User: The target is an HTH tetR-type domain-containing protein from unclassified Chloroflexota, possibly just one domain of it, and the binder is a 92-residue minibinder.

Target: MPKFSPTARRALVDERKTQILAAAAKVFAAKGYERATIAEIAKEAGIAEGSIYNYFKNKGDLLISLPRQAIQPPIQFISAMAAPSSPEEMLTNMVRTMLATLKKNSHIFRILLSALPSMTKQMKEQYLQQVILYAIGMVEVYFEKQIQQGVFRSDLNSAILARAFIGMFFPTVLLPEILQIEAAKMIDDEEAISTCVRIFLHGVMAEQPPKPKPRGKVPIE

Starting binder: DDDLSPRDRAFQRRFPPPRPAGYDPEEADEEALEDPVFLAYAEALIAWRDAGDDGFPPELVRYVYGLYLFEMGPEAISYAQFRRLLRRLARA

Modelled complex:
Amino acid sequence: MPKFSPTARRALVDERKTQILAAAAKVFAAKGYERATIAEIAKEAGIAEGSIYNYFKNKGDLLISLPRQAIQPPIQFISAMAAPSSPEEMLTNMVRTMLATLKKNSHIFRILLSALPSMTKQMKEQYLQQVILYAIGMVEVYFEKQIQQGVFRSDLNSAILARAFIGMFFPTVLLPEILQIEAAKMIDDEEAISTCVRIFLHGVMAEQPPKPKPRGKVPIE
Amino acid sequence: DDDLSPRDRAFQRRFPPPRPAGYDPEEADEEALEDPVFLAYAEALIAWRDAGDDGFPPELVRYVYGLYLFEMGPEAISYAQFRRLLRRLARA
């Protein structure tokens, strides 16, 4: 039997994991995490129940793995941080990307929120690590760079700044989208993003940078 | 790995590399250099270096490896290998 390349084998495994996770999301959404069973997820995926255990340890592993398939890593911001852009433009684009991801996958985030009381301590730790890795970590790296370059004031902790920044958007754009509450959507997303980014930057920008000397100015005459 | 700073060694101990049975370091290097996930992250870091004067800031490389490790799971190369292959690609 011909041997698959390592990349082709990983792609096949990833496709099967994606199929199972999509089925799990449907069953969790319909019945809730507590009532859902591996047998029901296997039936929804069109596979044998035992086959799920080749990919996932248990029902909790399925729940915690849902974001992996739904959230794209913020890889585009790594290279974007290298390109010239204002902090306002960069932060606005980060939030727009987070909101777009949330809108595409709001059903997954609703499942995770509804399951929080049922999570073990280990599951909560894994969930927190995902939030730090995907939502907070990139913002923190960016803020550390701005502090080191003197663009942001140097008396602030970048880890706390990242959490404060993400926290500004939770009630204004993120939570209403997760809950799909129409009354909370009376605020335009772009206006909320622009307002919050401006408020944040006003608090963190270093005082005035040194002004360049006027060209051709002569102190005599 | 002997090239790692004390902070990089501490980072690697916290996130130990997966080591499947029959591991071959040269085969793993060749597989990673063809892996689109590794290449996407490595190319993003190289674009960072090429656009600025900072080289590869250690905190950025550790964060990016964390993303890579989370996406790859058991098929991930070690942090030491990631850094070595990153520097190899950066010279080409």
């Amino acid at each position: 039997m011909p041997k698959f390349s390592p990349t082709a084998r990983r792609a096949l495994v990833d496709e099967r994991k994606t199929q199972i996770l999509a089925a799990a999301a449907k069953v969790f959404a319909a019945k809730g995490y507590e009532r859902a069973t591996i047998a029901e997820i296997a039936k929804e995926a069109g596979i044998a129940e035992g086959s799920i255990y080749n990919y996932f340890k248990n029902k909790g592993d399925l729940l915690i793995s849902l974001p992996r398939q739904a959230i794209q890593p913020p890889i585009q911001f790594i290279s974007a941080m290298a390109a010239p852009s204002s902090p306002e433009e960069m932060l606005t684009n980060m939030v727009r990307t987070m909101l777009a991801t949330l809108k595409k996958n709001s059903h997954i985030f609703r499942i995770l929120l509804s399951a929080l009381p049922s999570m073990t301590k280990q599951m909560k730790e894994q969930y927190l690590q995902q939030v730090i890795l995907y939502a907070i970590g990139m913002v923190e790296v960016y803020f550390e760079k701005q502090i080191q370059q003197g663009v942001f004031r140097s008396d602030l902790n970048s880890a706390i700044l990242a959490r404060a920044f993400i926290g500004m958007f939770f009630p204004t754009v993120l939570l209403p989208e997760i809950l799909q509450i129409e009354a909370a959507k009376m605020i335009d997303d772009e206006e909320a993003i622009s307002t919050c980014v401006r408020i944040f930057l006003h608090g963190v920008m270093a005082e005035q940078p040194p002004k360049p000397k006027p060209r051709g100015k002569v102190p005599i005459e | 790995d002997d090239d790692l700073s004390p902070r990089d060694r501490a980072f690697q101990r916290r996130f130990p590399p997966p080591r499947p049975a029959g591991y071959d370091p040269e085969e793993a290097d060749e597989e990673a250099l063809e892996d689109p996930v590794f290449l996407a992250y490595a190319e993003a870091l190289i674009a960072w270096r090429d656009a600025g004067d900072d080289g590869f800031p250690p905190e950025l490389v550790r964060y990016v490896y964390g993303l890579y490790l989370f996406e790859m799971g058991p098929e991930a190369i070690s942090y030491a290998q990631f850094r070595r292959l990153l520097r190899r690609l950066a010279r080409a």

What is the site like?

Advisor: It is mostly helical. Target I75, I78, M81, L133, Y134, M138 and V141 offer hydrophobic surface, while target R10, R68, E144 and K145 add charge. The structures, and whether a change strengthens, weakens or maintains binding, are computed rather than measured. Each step makes substitutions in the incumbent, the best binder so far, and is compared with it.

User: Would Y41R with E71V be a step backward?

Advisor: Yes, predicted binding worsens. Binder Y41, in helix 3, lies against target I75 and I78, while binder E71 grazes target P73. The variant cannot be placed reliably. Arginine may suit those isoleucines poorly, but neither substitution is tested alone.

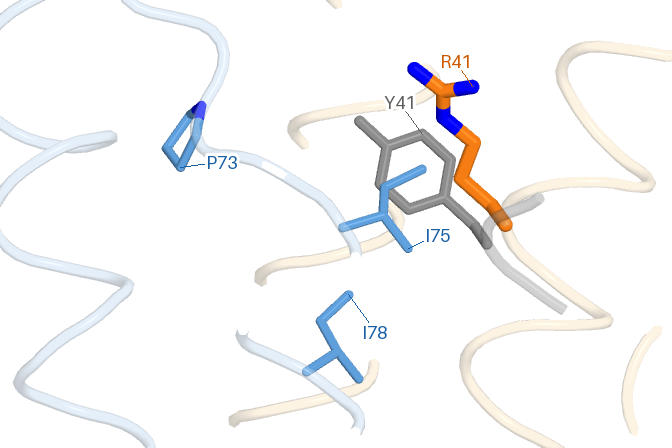
Y41R near target P73, I75 and I78, with the old side chain gray, the new one orange and target residues blue. Only one of the repeated predictions is pictured each time, with dashes for its possible hydrogen bonds; some don't hold up in repeat predictions, and the text doesn't count them.

User: Is A51P with E75Y likely to hurt the interaction?

Advisor: Yes, it is predicted to hurt. Binder A51 meets target A82, and the binder's loop residue E75 meets target R10; their replacements' contacts are uncertain. Proline could disturb helix 3, and tyrosine removes a negative charge beside an arginine.

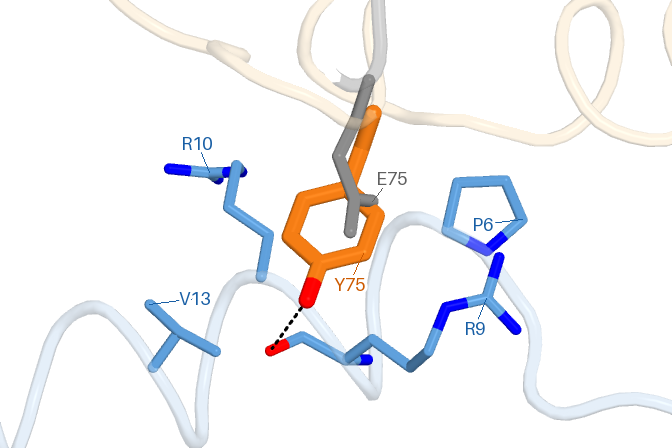
E75Y with target P6, R9, R10 and V13.

User: Does L60A improve complementarity at the interface?

Advisor: No, computed binding worsens. Binder L60, in helix 4, only brushes target M81 and V141, yet the variant has no dependable bound arrangement. Such light contacts don't explain the loss; perhaps leucine supports the binder's own fold.

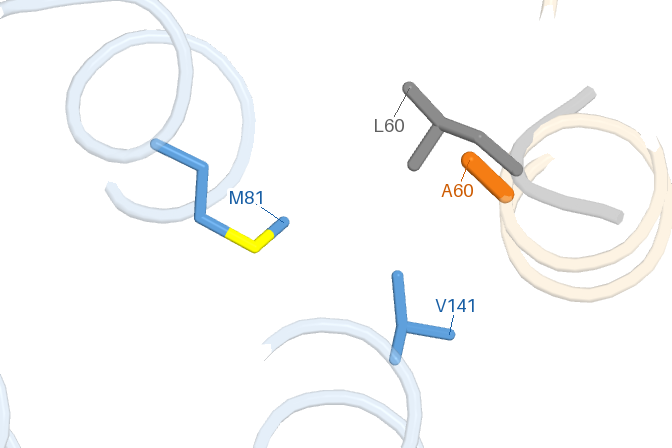
L60A with target M81 and V141.

User: Does A40L with G66S make this a weaker binder?

Advisor: Not weaker; it is predicted to be stronger, and both substitutions carry forward. In binder helix 3, A40 scarcely reaches target I75, whereas leucine rests against it. Binder position 66 skims target L133 before and after, and binder L60 gains contact with target I78. Added hydrophobic packing is a plausible cause, though serine may contribute.

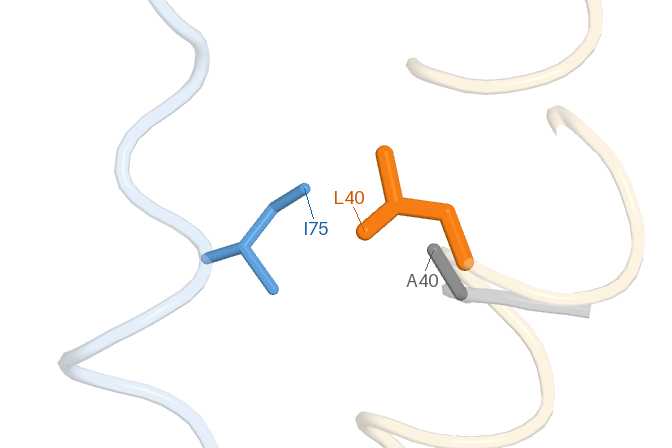
A40L with target I75.

User: Would L67F with E75Q set the binder back?

Advisor: Yes, predicted binding worsens sharply. Binder L67, in helix 4, nestles against target L133 and Y134, and binder E75 forms salt bridges with target R9 and R10. No trustworthy complex emerges for the variant. Phenylalanine may crowd the leucine's space, and neutral glutamine cannot keep those bridges.

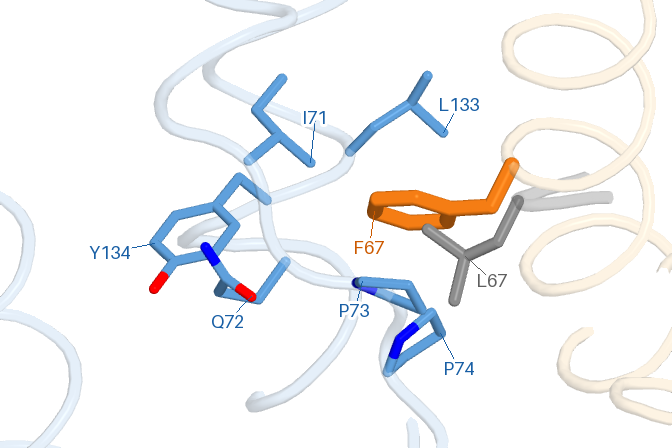
L67F with target P73, P74, L133 and Y134.

User: Are D53T and Y63H likely to harm the interaction?

Advisor: Yes, the expected harm is large. Binder D53, in a loop, has no lasting target contact. Binder Y63, in helix 4, lies against target L133, G137, M138 and V141 and hydrogen-bonds to the backbone of target L133 and M138. The variant's placement is unresolved, but histidine may be too short and polar for that role.

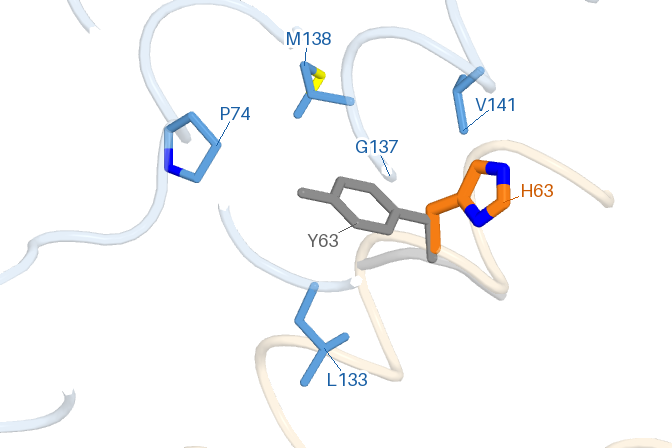
Y63H, laid onto the earlier design's pose, with target L133, G137, M138 and V141.

User: Does E31A with F70I improve the fit?

Advisor: No, modelled binding worsens. Binder F70, in helix 4, touches target R68, Q130, L133 and Y134; isoleucine keeps only target R68, adding a backbone hydrogen bond. Binder position 31 loses a faint contact with target P6, while binder S66 settles against target L133. The lost aromatic coverage may be the main cost.

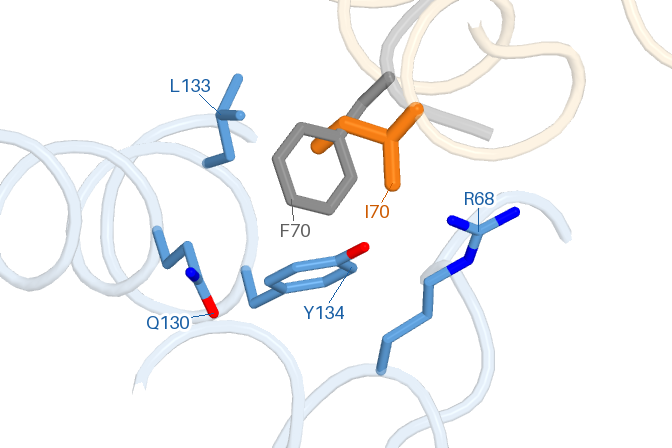
F70I with target R68, Q130, L133 and Y134.

User: Does E59Y weaken the binder?

Advisor: No, it strengthens predicted binding and joins the incumbent. Binder E59, in helix 4, sits against target E144, a like charge. Tyrosine keeps that contact and also reaches target V141 and K145. Broader packing and less repulsion probably outweigh the contacts lost elsewhere, binder L60 with target V141 and binder E75's packing against target R10.

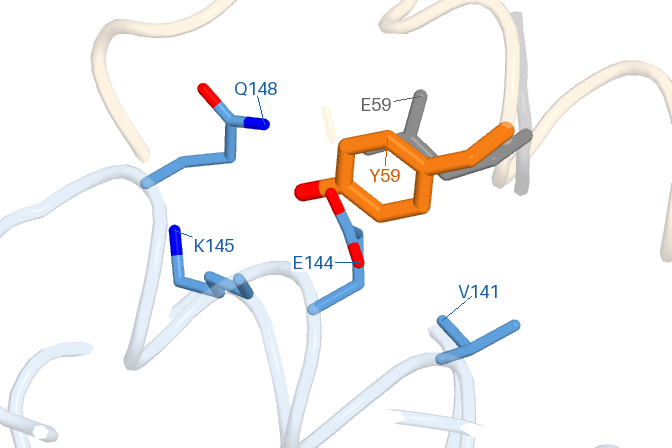
E59Y with target V141, E144, K145 and Q148.

User: Would W48F be a step backward?

Advisor: No, the prediction is more like standing still, so the incumbent stays. Binder W48, in helix 3, covers target I78, M81, A82 and K145. Phenylalanine keeps all but target I78, and binder D54 gains a hydrogen bond to target Q149. A smaller ring seems adequate.

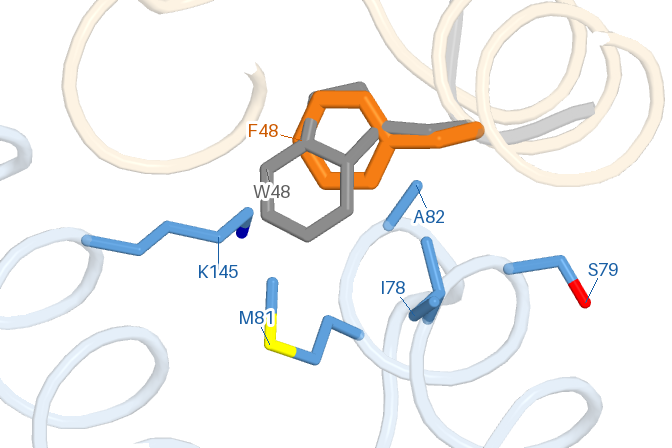
W48F with target I78, M81, A82 and K145.

User: Is Y63F with F70M likely to hurt?

Advisor: Yes, computed binding weakens. At binder position 63, phenylalanine keeps the packing but, lacking a hydroxyl, loses the hydrogen bonds to the target backbone. Binder M70 retains target Q130, L133 and Y134 but lets go of target R68. Either loss could matter, despite closer contact between binder E31 and target P6.

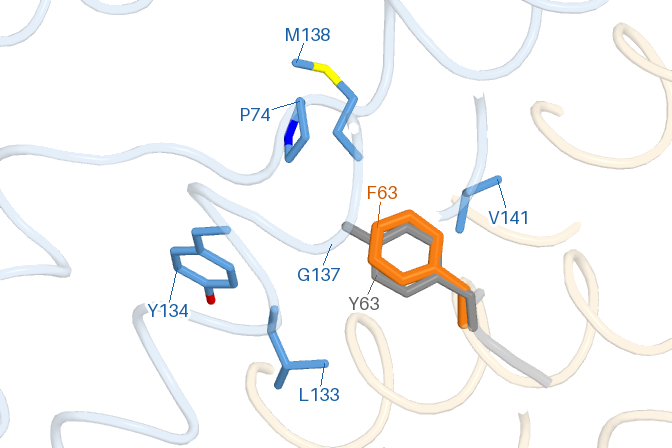
Y63F with target L133, G137, M138 and V141.

User: Do Y41M and Y63V improve complementarity?

Advisor: No, predicted binding is far worse, with no credible bound position. In the incumbent, binder Y41 leans on target I75, and binder Y63 hydrogen-bonds to target L133 and M138. Both rings disappear, and valine has neither tyrosine's reach nor its hydroxyl, which may explain much of the drop.

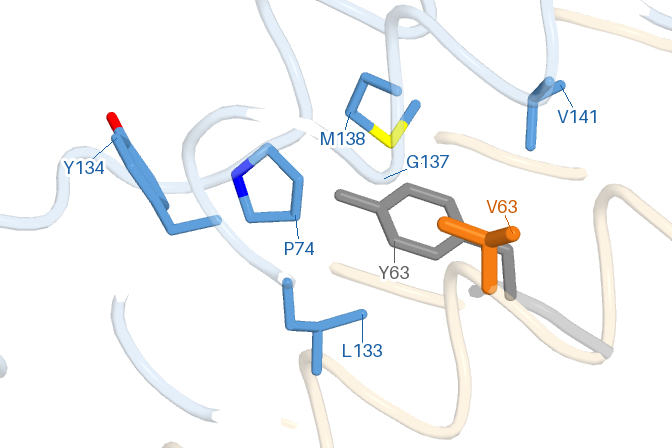
Y63V with target L133, G137, M138 and V141.

User: Does D35Q with G52V make a weaker binder?

Advisor: Yes, a weaker one is predicted. Both are binder loop positions. D35 forms a salt bridge with target R10, whereas glutamine holds no steady contact. Valine meets target A82 more fully than glycine does, but the lost charge pair, or reduced loop flexibility, may cost more.

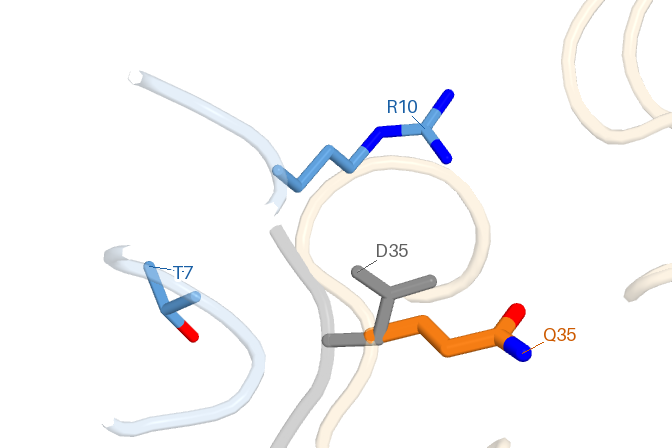
D35Q with target T7 and R10.

User: Would L40F with F70D be a setback?

Advisor: Yes, modelled binding worsens. Binder position 40 contacts target I75 either way. Binder D70 still touches target L133 and Y134, gaining a salt bridge and backbone hydrogen bond with target R68 and hydrogen bonds to target Q130 and Y134. Binder E31 and Y41 also gain packing against target P6 and P73, respectively. These gains don't explain the result; stripping water from aspartate may be costly, or binder F40 may fit poorly.

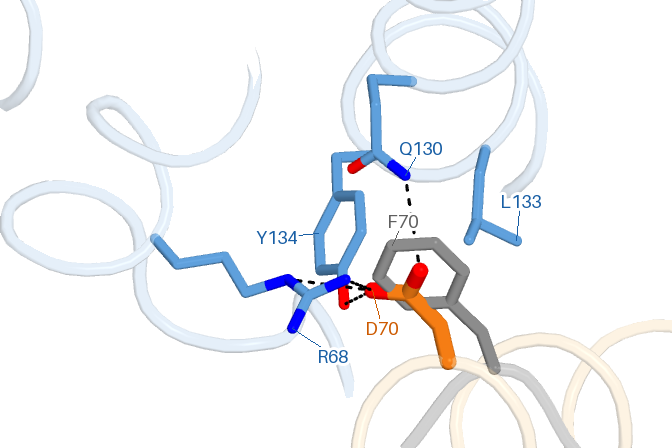
F70D with target R68, Q130, L133 and Y134.

User: Is W48M likely to damage the interaction?

Advisor: Yes, predicted binding falls. Like the binder's tryptophan, methionine touches target I78, M81 and A82, but it misses target K145. Since phenylalanine keeps that contact and holds level, a ring reaching the lysine appears useful.

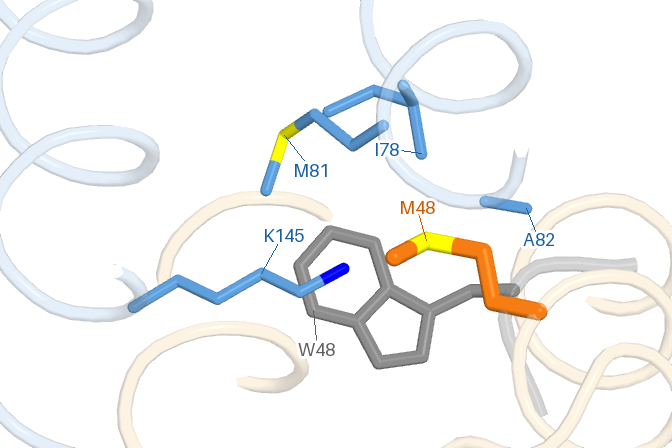
W48M with target I78, M81, A82 and K145.

User: Does D35M with D54N improve the fit?

Advisor: No, computed binding is about unchanged, and neither is kept. Binder position 35 loses its salt bridge with target R10. Binder loop position 54 trades its bridge with target K145 for glancing contacts with target A82, K145 and Q149. Meanwhile, binder R7 gains a salt bridge with target E144, packing against target I147 and a hydrogen bond to target L156's backbone, which may compensate.

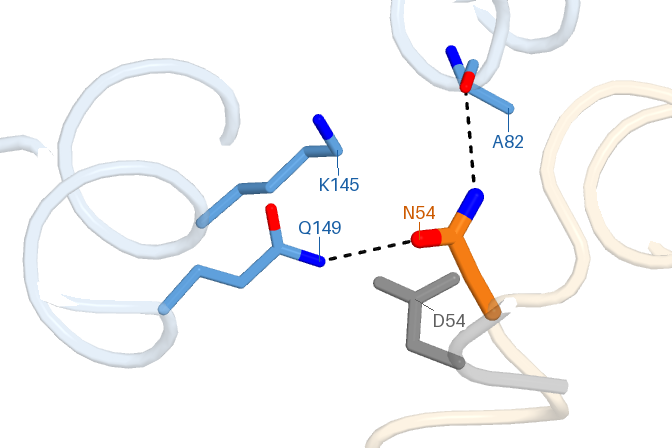
D54N with target A82, K145 and Q149.

User: Do P36S and L67R weaken the binder?

Advisor: Yes, it is predicted to be much weaker. Binder P36, in helix 3, rests on target T7, and binder L67 sits among target P74, L133 and Y134. The new contacts cannot be assigned with confidence. Burying arginine there is probably unfavorable, though losing proline may also count.

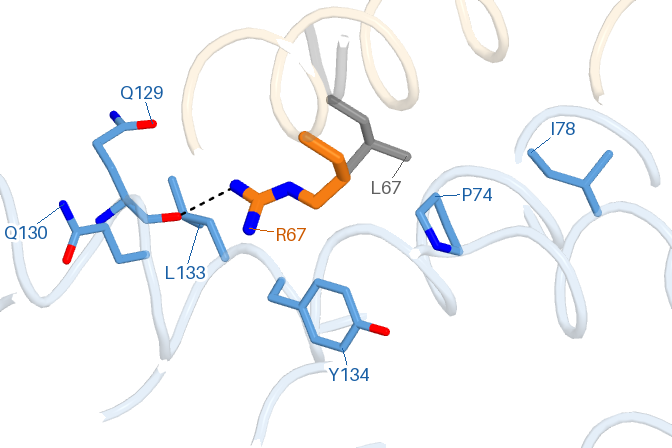
L67R with target P74, I78, L133 and Y134.

User: Would E31L with W48Y be a step backward?

Advisor: No, a predicted step forward, and both enter the incumbent. In binder helix 2, leucine packs against target P6, which glutamate only grazes. Binder Y48 keeps tryptophan's contacts with target I78, M81 and A82 and now hydrogen-bonds to target K145. Binder Y41 gains target P73, while binder A51 loses target A82. Either the added nonpolar contact or the hydroxyl could be responsible.

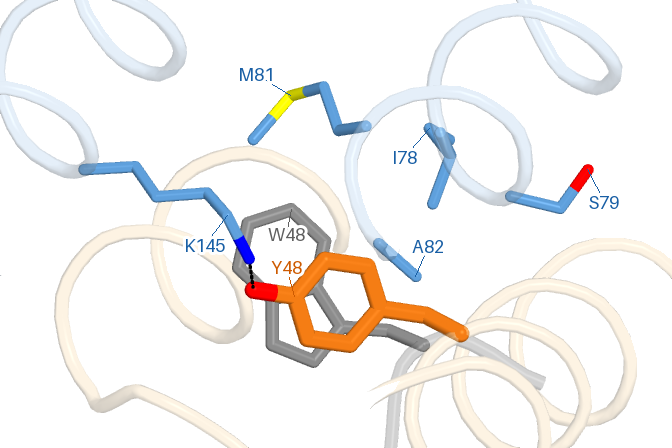
W48Y with target I78, M81, A82 and K145.

User: Is L31A with I77V likely to hurt the interaction?

Advisor: No, binding is expected to stay about the same, and the incumbent remains. Alanine gives up binder L31's contact with target P6, and binder loop position 77 has no persistent target contact either way. This hints that binder Y48 matters more in the previous step, without isolating it.

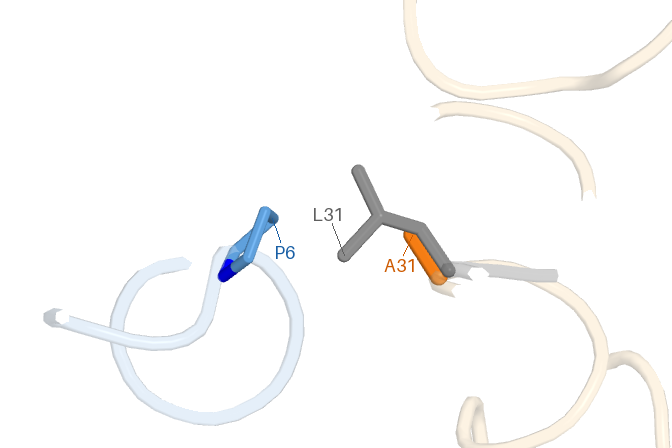
L31A with target P6.

User: Which design is best overall?

Advisor: The one carrying E31L, A40L, W48Y, E59Y and G66S. Its predicted binding is far better than the start's, and its interface is modelled with confidence.

Final binder: DDDLSPRDRAFQRRFPPPRPAGYDPEEADELALEDPVFLLYAEALIAYRDAGDDGFPPYLVRYVYSLYLFEMGPEAISYAQFRRLLRRLARA

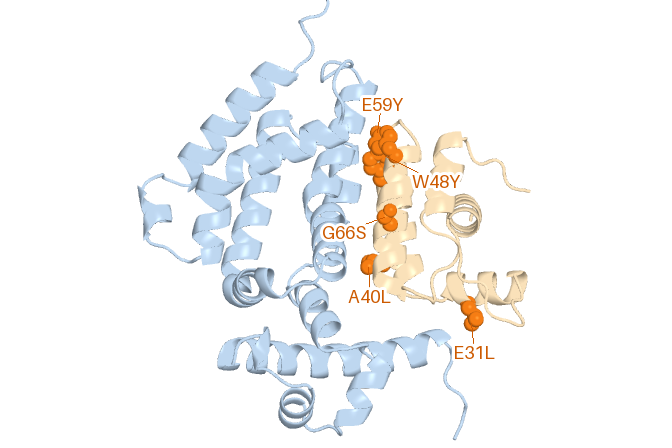
The whole final complex, with the target pale blue, the binder pale orange and side chains that differ from the start as orange spheres.

User: What does this target want from a binder?

Advisor: The predictions favor hydrophobic and aromatic side chains along binder helices 3 and 4, though paired substitutions leave several preferences tentative.

In helix 4, they favor Y63 for packing and hydrogen bonds to the target backbone, L67 and F70 against target L133 and Y134, and tyrosine over glutamate at binder position 59, beside target E144. Binder L60 is preferred to alanine despite its light contacts.

In helix 3, they favor L40 and Y41 over target I75, and an aromatic at binder position 48 that reaches target K145. Around these, binder D35 and E75 pair with target R10, and binder D54 with target K145, though other contacts may replace some of these bridges.

The predictions argue against putting charge at binder positions 41, 67 or 70, enlarging L67, replacing Y63 or placing proline at 51. Extra polar contacts alone do not ensure better predicted binding.